Student: A valine in a surface loop, surrounded by binder residues, marks this site on a BLUF domain-containing protein from Xanthomonadaceae.

The target sequence is MIRQLLYRSGQLCEFTGSDMAGLLRRARDFNAGRGIGGMLLFHDGLFMQVLEGPAAAVDALYARIAADVRHCEVRLLVRTERAAALLPGVPMAWAETPPDGDAPVFPRLENDRRALDLLARAGGDRIATAMRGFLQGAAVPEGGLGCARVAERVL

The starting minibinder, 65 residues long, is SREKKRQIREAQRQAKNIFLKVFSEEEFKDPISLEELREKLGENGLEADYERFLEKKAKVKRLSQ

The predicted pose of the binder on its target:
Amino acid sequence: MIRQLLYRSGQLCEFTGSDMAGLLRRARDFNAGRGIGGMLLFHDGLFMQVLEGPAAAVDALYARIAADVRHCEVRLLVRTERAAALLPGVPMAWAETPPDGDAPVFPRLENDRRALDLLARAGGDRIATAMRGFLQGAAVPEGGLGCARVAERVL
Amino acid sequence: SREKKRQIREAQRQAKNIFLKVFSEEEFKDPISLEELREKLGENGLEADYERFLEKKAKVKRLSQ
């Protein structure tokens, strides 16, 4: 069984394109060494991320991210387990969709077309649906399943 | 609004500047906890900057609602 976490956050500190490229490189190296897969999405100043893999490794990584001062308002939306990975062989993909009429904030970071195709082919999977909606500017519910109790204790 | 987004970006830049008083740009690329930041600022006699960081965090949160 694979642990999956989906969460949303905002930026507390400014990230340049160089900062973001370095963050993604370090995340890919870290995740590959621990059997963790993931994807980081950016839209309109907000991040959404999925992490999946061995439960202990995923839970430990999420705890580090939730404590990280560079982000704010980390909100767990989904915590679940499934038999198969949503993003097999993908240690950390990236995609950005700017709001209508805006340029990308991180133009040198190419969208991962294969990871986006995997999300599109996942059909009605609730994590994939939330991620596709996020990139299209859909409202993300505050305090998803299980997240309200965590947010209550952490906030 | 454009003014709200400008104020958010300013607060984010100011928060990063406080962080960089005690951490390198290379260290900024890895997760660092609020407790680690507090300890590092305190070790350098910059306790007032920790309070300013918390103010920037609260401002970003408020303006982002």

How do they meet?

Tutor: Every structure and binding effect here is computed rather than measured. That valine, the target's V69, meets the binder's F19, I32, L34 and F53. Binder helix 1 runs along target residues Q11 to E14, while helix 2 and the following loop reach the target's D19, R26 and R70. Each trial changes the template, meaning the best binder so far, and is compared with it.

Student: The first trial is E26Y+I32A+S33L. E26 forms a salt bridge with target R26, I32 makes backbone hydrogen bonds with target D68 and V69, and S33 only grazes the surface. What happens?

Tutor: Predicted binding is much weaker. No reliable bound arrangement emerges, so there are no new contacts to read. Losing the salt bridge or disturbing the binder's loop could be responsible, but the three changes cannot be separated.

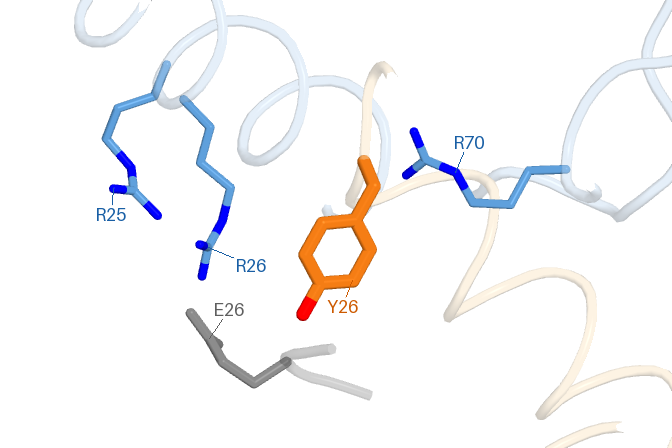
E26Y laid onto the template's pose, with the old side chain gray, the new one orange, and target R25, R26 and R70 blue. These views use one predicted model apiece and draw its polar contacts as dashes; the text counts only contacts that most of the models share.

Student: What about F28D? This helix 2 phenylalanine rests against the target's C13, F15, D19 and R70, and its backbone hydrogen-bonds to R70.

Tutor: The variant is expected to be a weaker binder, and its placement is uncertain. Aspartate removes a broad nonpolar face and would bring negative charge near target D19, both plausible costs.

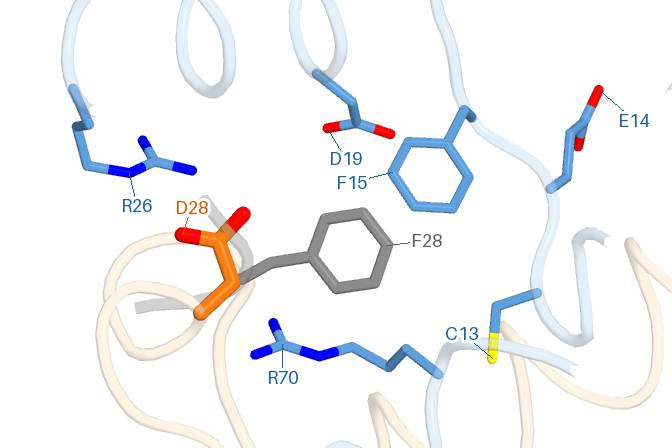
F28D among target C13, F15, D19 and R70.

Student: In helix 1, K16 lies against target E14 and pairs with target D19. How does K16R fare?

Tutor: It is expected to enhance affinity greatly, and it becomes the template. Arginine keeps the same partners, while target C13 now touches binder F19 instead of F53. The contacts hardly explain so large a gain, though arginine's flat, branched charged group may fit the aspartate better.

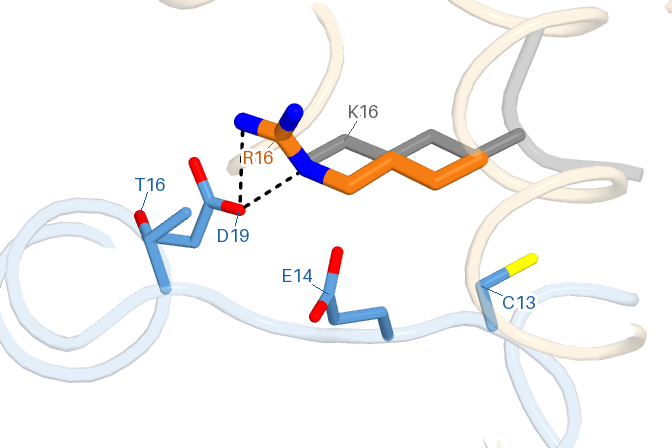
K16R beside target E14 and D19.

Student: Next is E26A+F28L+L34A. That involves the bridge to target R26, the ring against target F15 and R70, and a helix 3 leucine touching target V69.

Tutor: Together they are predicted to be very damaging, leaving no dependable model of the complex. All three side chains shrink, probably removing support in several places, but none can be blamed alone.

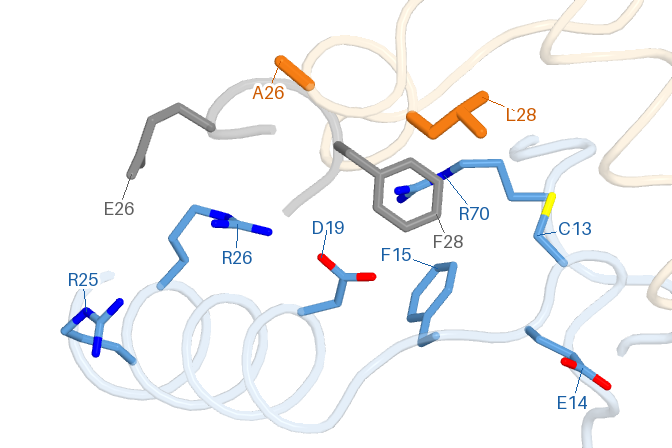
F28L and E26A near target F15, D19, R26 and R70.

Student: And F28H, which puts a different ring where phenylalanine meets target C13, F15, D19 and R70?

Tutor: Predicted binding is far weaker. Histidine hydrogen-bonds to target D19 and stays against R70, but loses C13 and F15. The new polar bond apparently cannot repay the lost nonpolar packing.

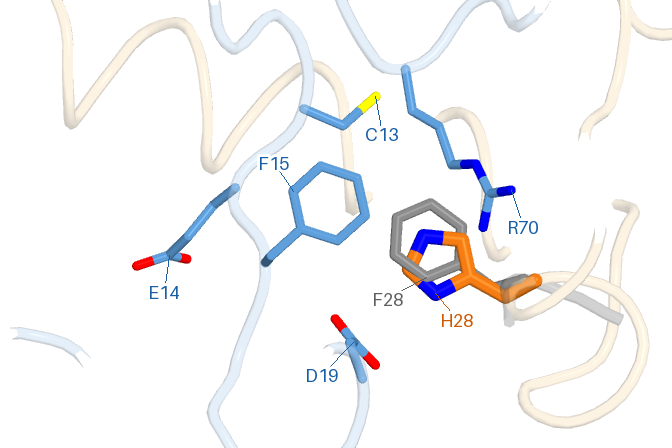
F28H with target C13, F15, D19 and R70.

Student: In helix 4, F53 covers target L12 and V69. What does F53H do?

Tutor: It is expected to reduce affinity. Histidine makes no lasting contact with the target, and farther along the helix V60 and K61 lose their packing against target L12 and E73. The leucine and valine under F53 probably prefer a larger, less polar ring.

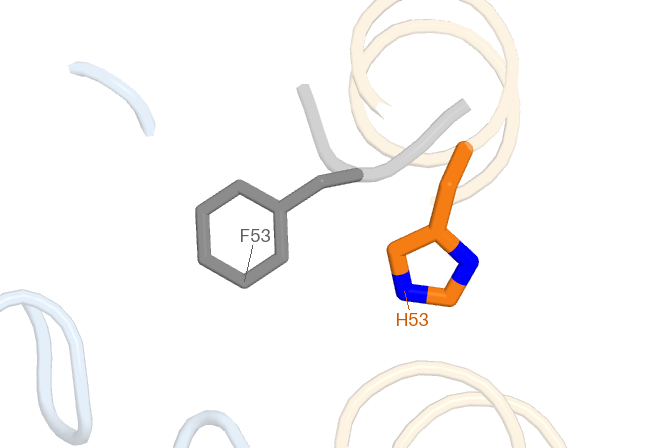
F53H, with the old binder laid onto the new pose and no target residue close enough to draw.

Student: How about F28K, with lysine replacing the ring that lies against target C13, F15, D19 and R70?

Tutor: This is expected to be a much weaker binder. Lysine forms a salt bridge with target D19 and retains the backbone bond to R70, but the ring's packing disappears, as does binder E26's bridge to target R26. Matching one charge seems a poor substitute for filling the space.

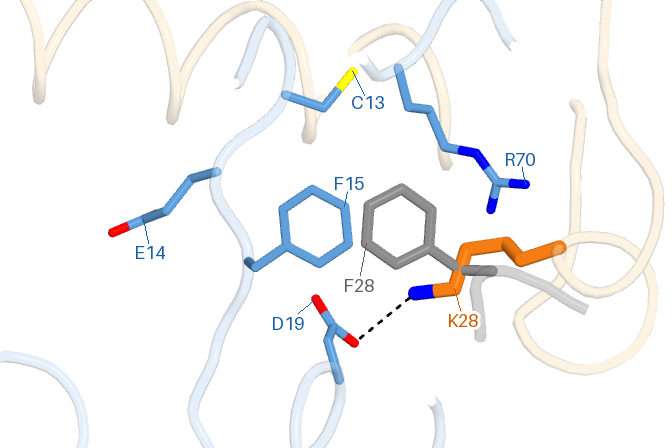
F28K near target C13, F15, D19 and R70.

Student: Q12 in helix 1 lies along target Q11 to E14 and hydrogen-bonds to the backbone of Q11. What comes of Q12K?

Tutor: The change is predicted to be highly damaging. Lysine keeps the packing and the backbone pairing with target E14, but loses the bond to Q11. Binder K5 also loses its bridge to target D44. Glutamine's amide may hold this helix in position in a way lysine cannot.

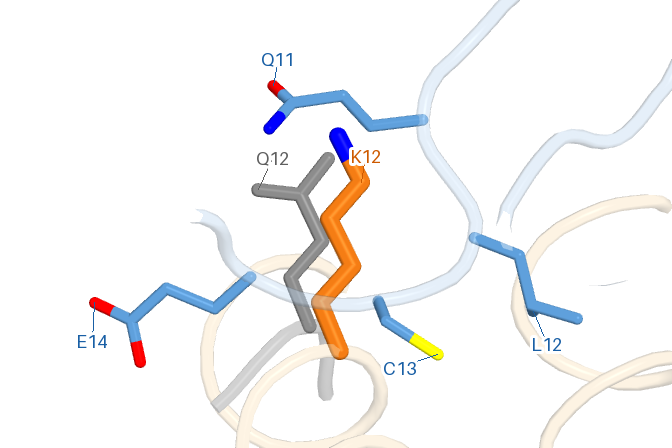
Q12K along target Q11, L12, C13 and E14.

Student: L34 in helix 3 touches target V69. What is the result of L34Y?

Tutor: Predicted binding is stronger, so Y34 joins R16 in the template. Tyrosine keeps target V69, adds packing and a backbone pairing with A67, and hydrogen-bonds to the backbone of H71. Binder L37 now reaches V69 too. The larger ring probably covers this target loop more fully.

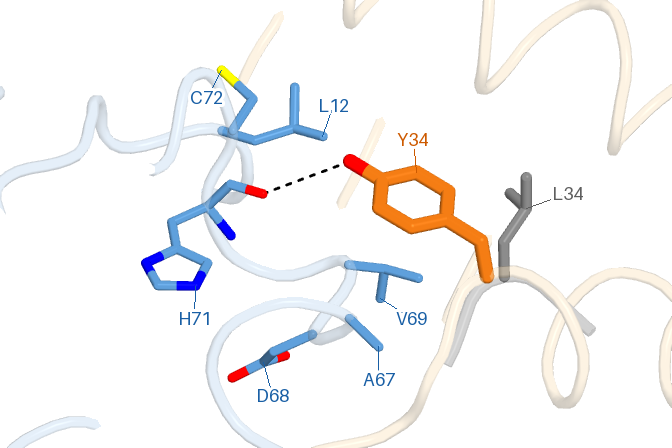
L34Y beside target A67, V69 and H71.

Student: Consider K29Q+P31M+A58E. K29 touches target D19, G22 and R26, bonds through its backbone to R70, and sits near the similarly charged R25. P31 rests on target D68, and A58 has no regular partner.

Tutor: The combination is predicted to be tolerated, with little net difference, and the template stays. Q29 hydrogen-bonds to target R26 and the backbone of S18, M31 reaches target R64 and I65, and E58 remains unengaged. Binder D30 loses its bridge to target R26, so gains and losses may cancel.

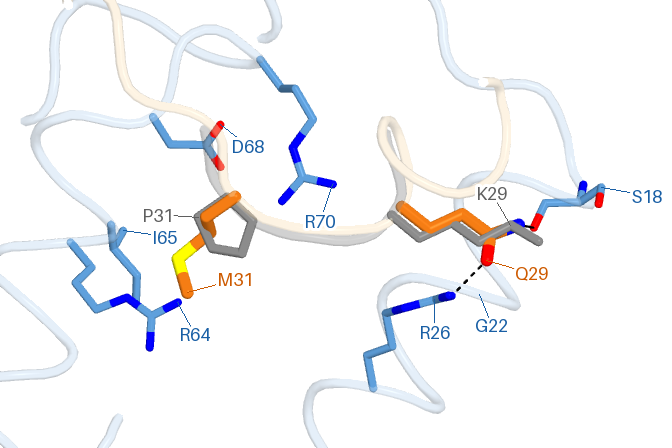
K29Q and P31M with target S18, R26, R64, I65 and D68.

Student: What about Y34W, given tyrosine's contacts with target A67, V69 and H71?

Tutor: Predicted binding is about the same, and tyrosine is retained. Tryptophan keeps target A67 and V69 and adds L12, but lacks the bond to H71. This suggests that a large aromatic surface matters more here than the hydroxyl.

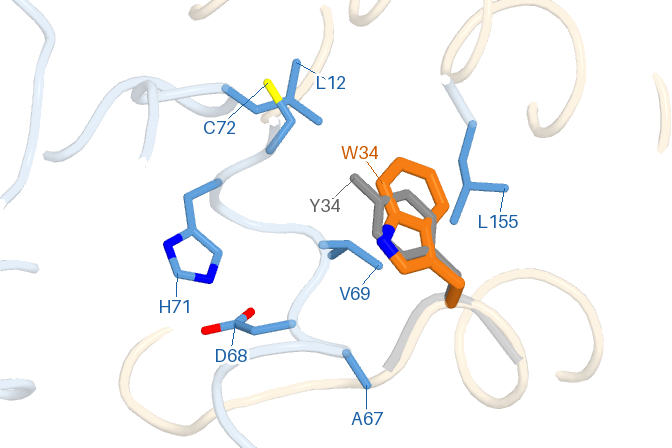
Y34W near target L12, A67, V69 and H71.

Student: Next comes R13Y+D30Y+V60Q. R13 leans on target E14, D30 forms a salt bridge with target R26, and V60 touches target L12.

Tutor: These changes are expected to reduce affinity sharply. The binder shifts: Y13 only brushes target E14, Y30 touches R26 without a charge pair, and Q60 lets go of L12. Lost charge matching and lost nonpolar contact could both contribute.

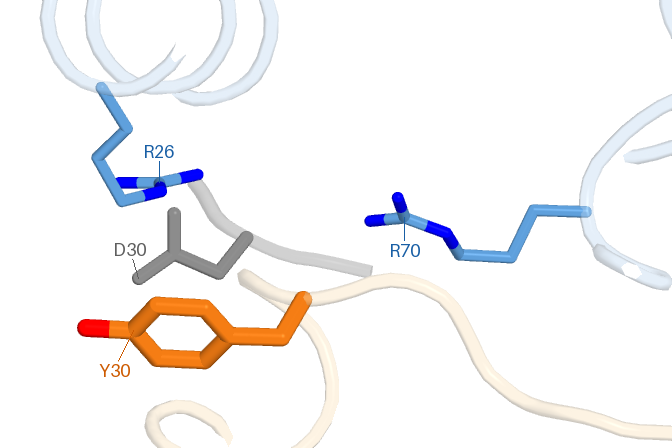
D30Y beside target R26 and R70.

Student: How does F28V fare, putting valine at the ring's place against target C13, F15, D19 and R70?

Tutor: It is predicted to be severely damaging, and the binder cannot be placed with confidence. Valine is nonpolar but probably too short to span those residues.

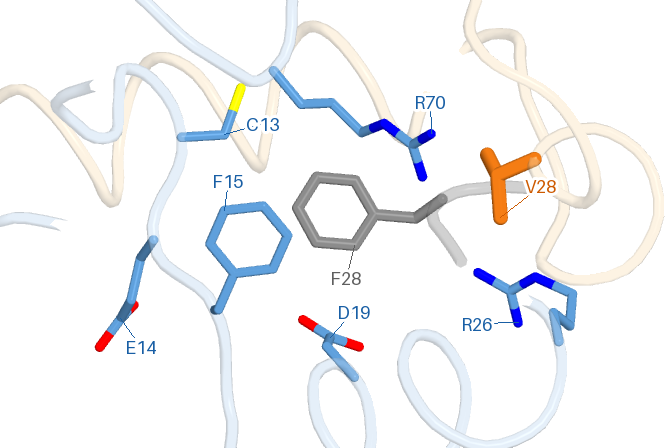
F28V among target C13, F15, D19 and R70.

Student: And F28I, replacing the same ring and its contacts with isoleucine?

Tutor: Again, predicted binding is much weaker, with no trustworthy pose. Alongside valine and histidine, this suggests that the site needs a side chain that is at once large, flat and nonpolar.

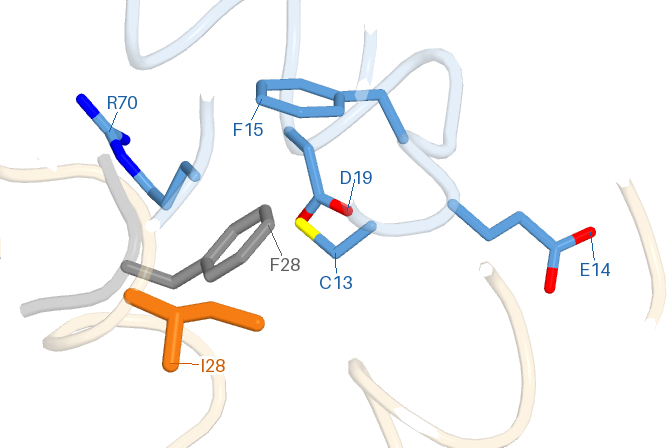
F28I with target C13, F15, D19 and R70.

Student: P31 sits in the binder's loop against target D68. What does P31W do?

Tutor: That variant is expected to be a far weaker binder. No convincing complex appears, so the cause is uncertain. Tryptophan may be too bulky, or the loop may depend on proline's rigidity.

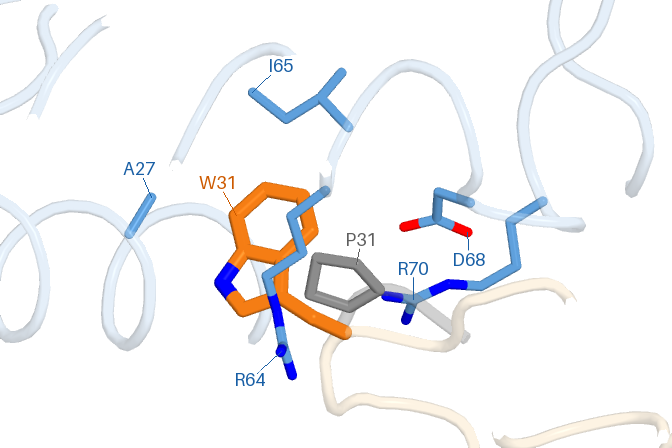
P31W near target R64, I65, D68 and R70.

Student: What if that proline on target D68 is changed by P31M alone?

Tutor: It is expected to reduce affinity greatly. Yet methionine touches target L61, R64, I65 and D68, so the contacts do not explain the result. Proline may help shape the loop. Since P31M is tolerated alongside K29Q+A58E, those changes may compensate for it.

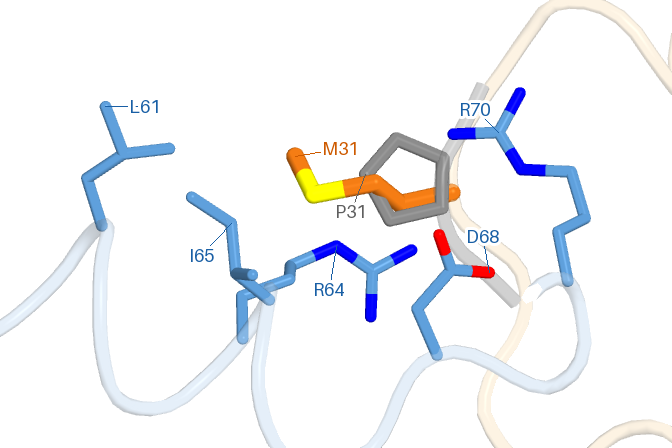
P31M beside target L61, R64, I65 and D68.

Student: K61 in helix 4 lies against target E73 and forms a salt bridge with it. What about K61H?

Tutor: Expected affinity is essentially unchanged, and the template stays. Histidine still lies against E73 and hydrogen-bonds to it, so a full positive charge seems dispensable here.

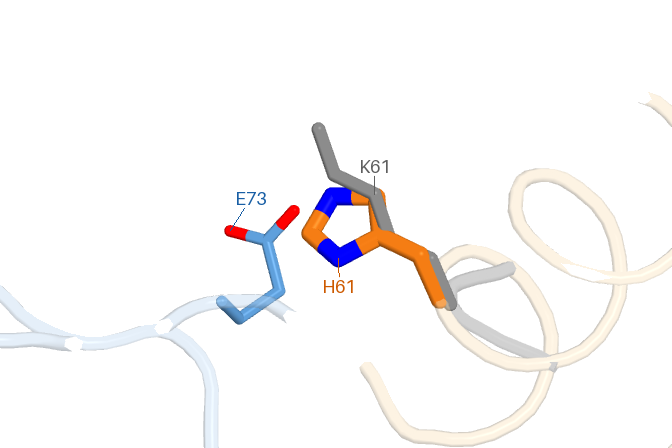
K61H beside target E73.

Student: Then there is F19V+K56L+K61I. F19 touches target V69, K56 skims target L12, and K61 pairs with target E73.

Tutor: This set is predicted to be advantageous and becomes the template. I61 nestles against target C72 and E73, while V19 and L56 make only glancing contact. Binder D30 and I32 regain backbone bonds to target R70 and D68, although Y34 loses its bond to target H71 and its packing with A67. The binder's loop may settle more snugly, but no single change can take the credit.

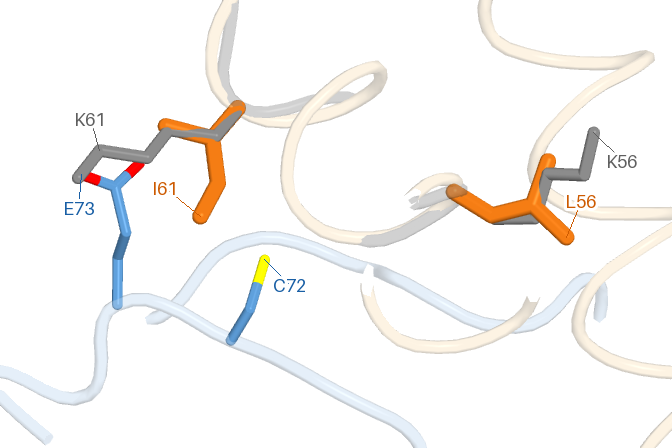
K61I and K56L, with target C72 and E73.

Student: Which design is best overall?

Tutor: The one carrying K16R+F19V+L34Y+K56L+K61I. It is expected to be a much stronger binder than the start, and its interface is modelled with confidence.

Its sequence is SREKKRQIREAQRQARNIVLKVFSEEEFKDPISYEELREKLGENGLEADYERFLELKAKVIRLSQ

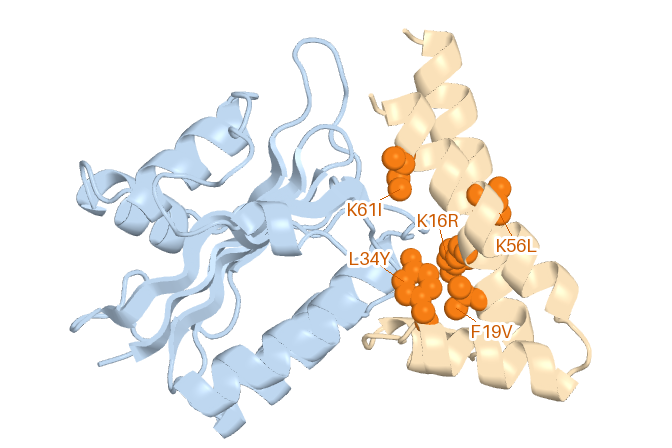
The whole final complex, with the target pale blue, the binder pale orange, and side chains that differ from the start as orange spheres.

Student: So what does this target want from a binder?

Tutor: The predictions favor phenylalanine at binder position 28, against target C13, F15, D19 and R70, over every replacement tried. In helix 1, they favor glutamine at 12 for the backbone of target Q11, and arginine at 16 for target E14 and D19. Position 34 suits a large aromatic, tyrosine or tryptophan, over target V69, while phenylalanine at 53 spans that valine and target L12.

They also favor proline at 31, in a loop whose backbone bonds to target D68 through R70. Acidic residues at 26 and 30 facing target R26, and valine at 60 on target L12, look worth keeping, though that evidence comes from combined changes. Position 61 is more forgiving, and isoleucine there is favored as part of a set with V19 and L56.

The predictions argue against smaller or charged side chains at 28, lysine at 12, histidine at 53, and replacing the loop proline on its own. Above all, they discourage giving up well-fitted aromatic packing for one new hydrogen bond or salt bridge.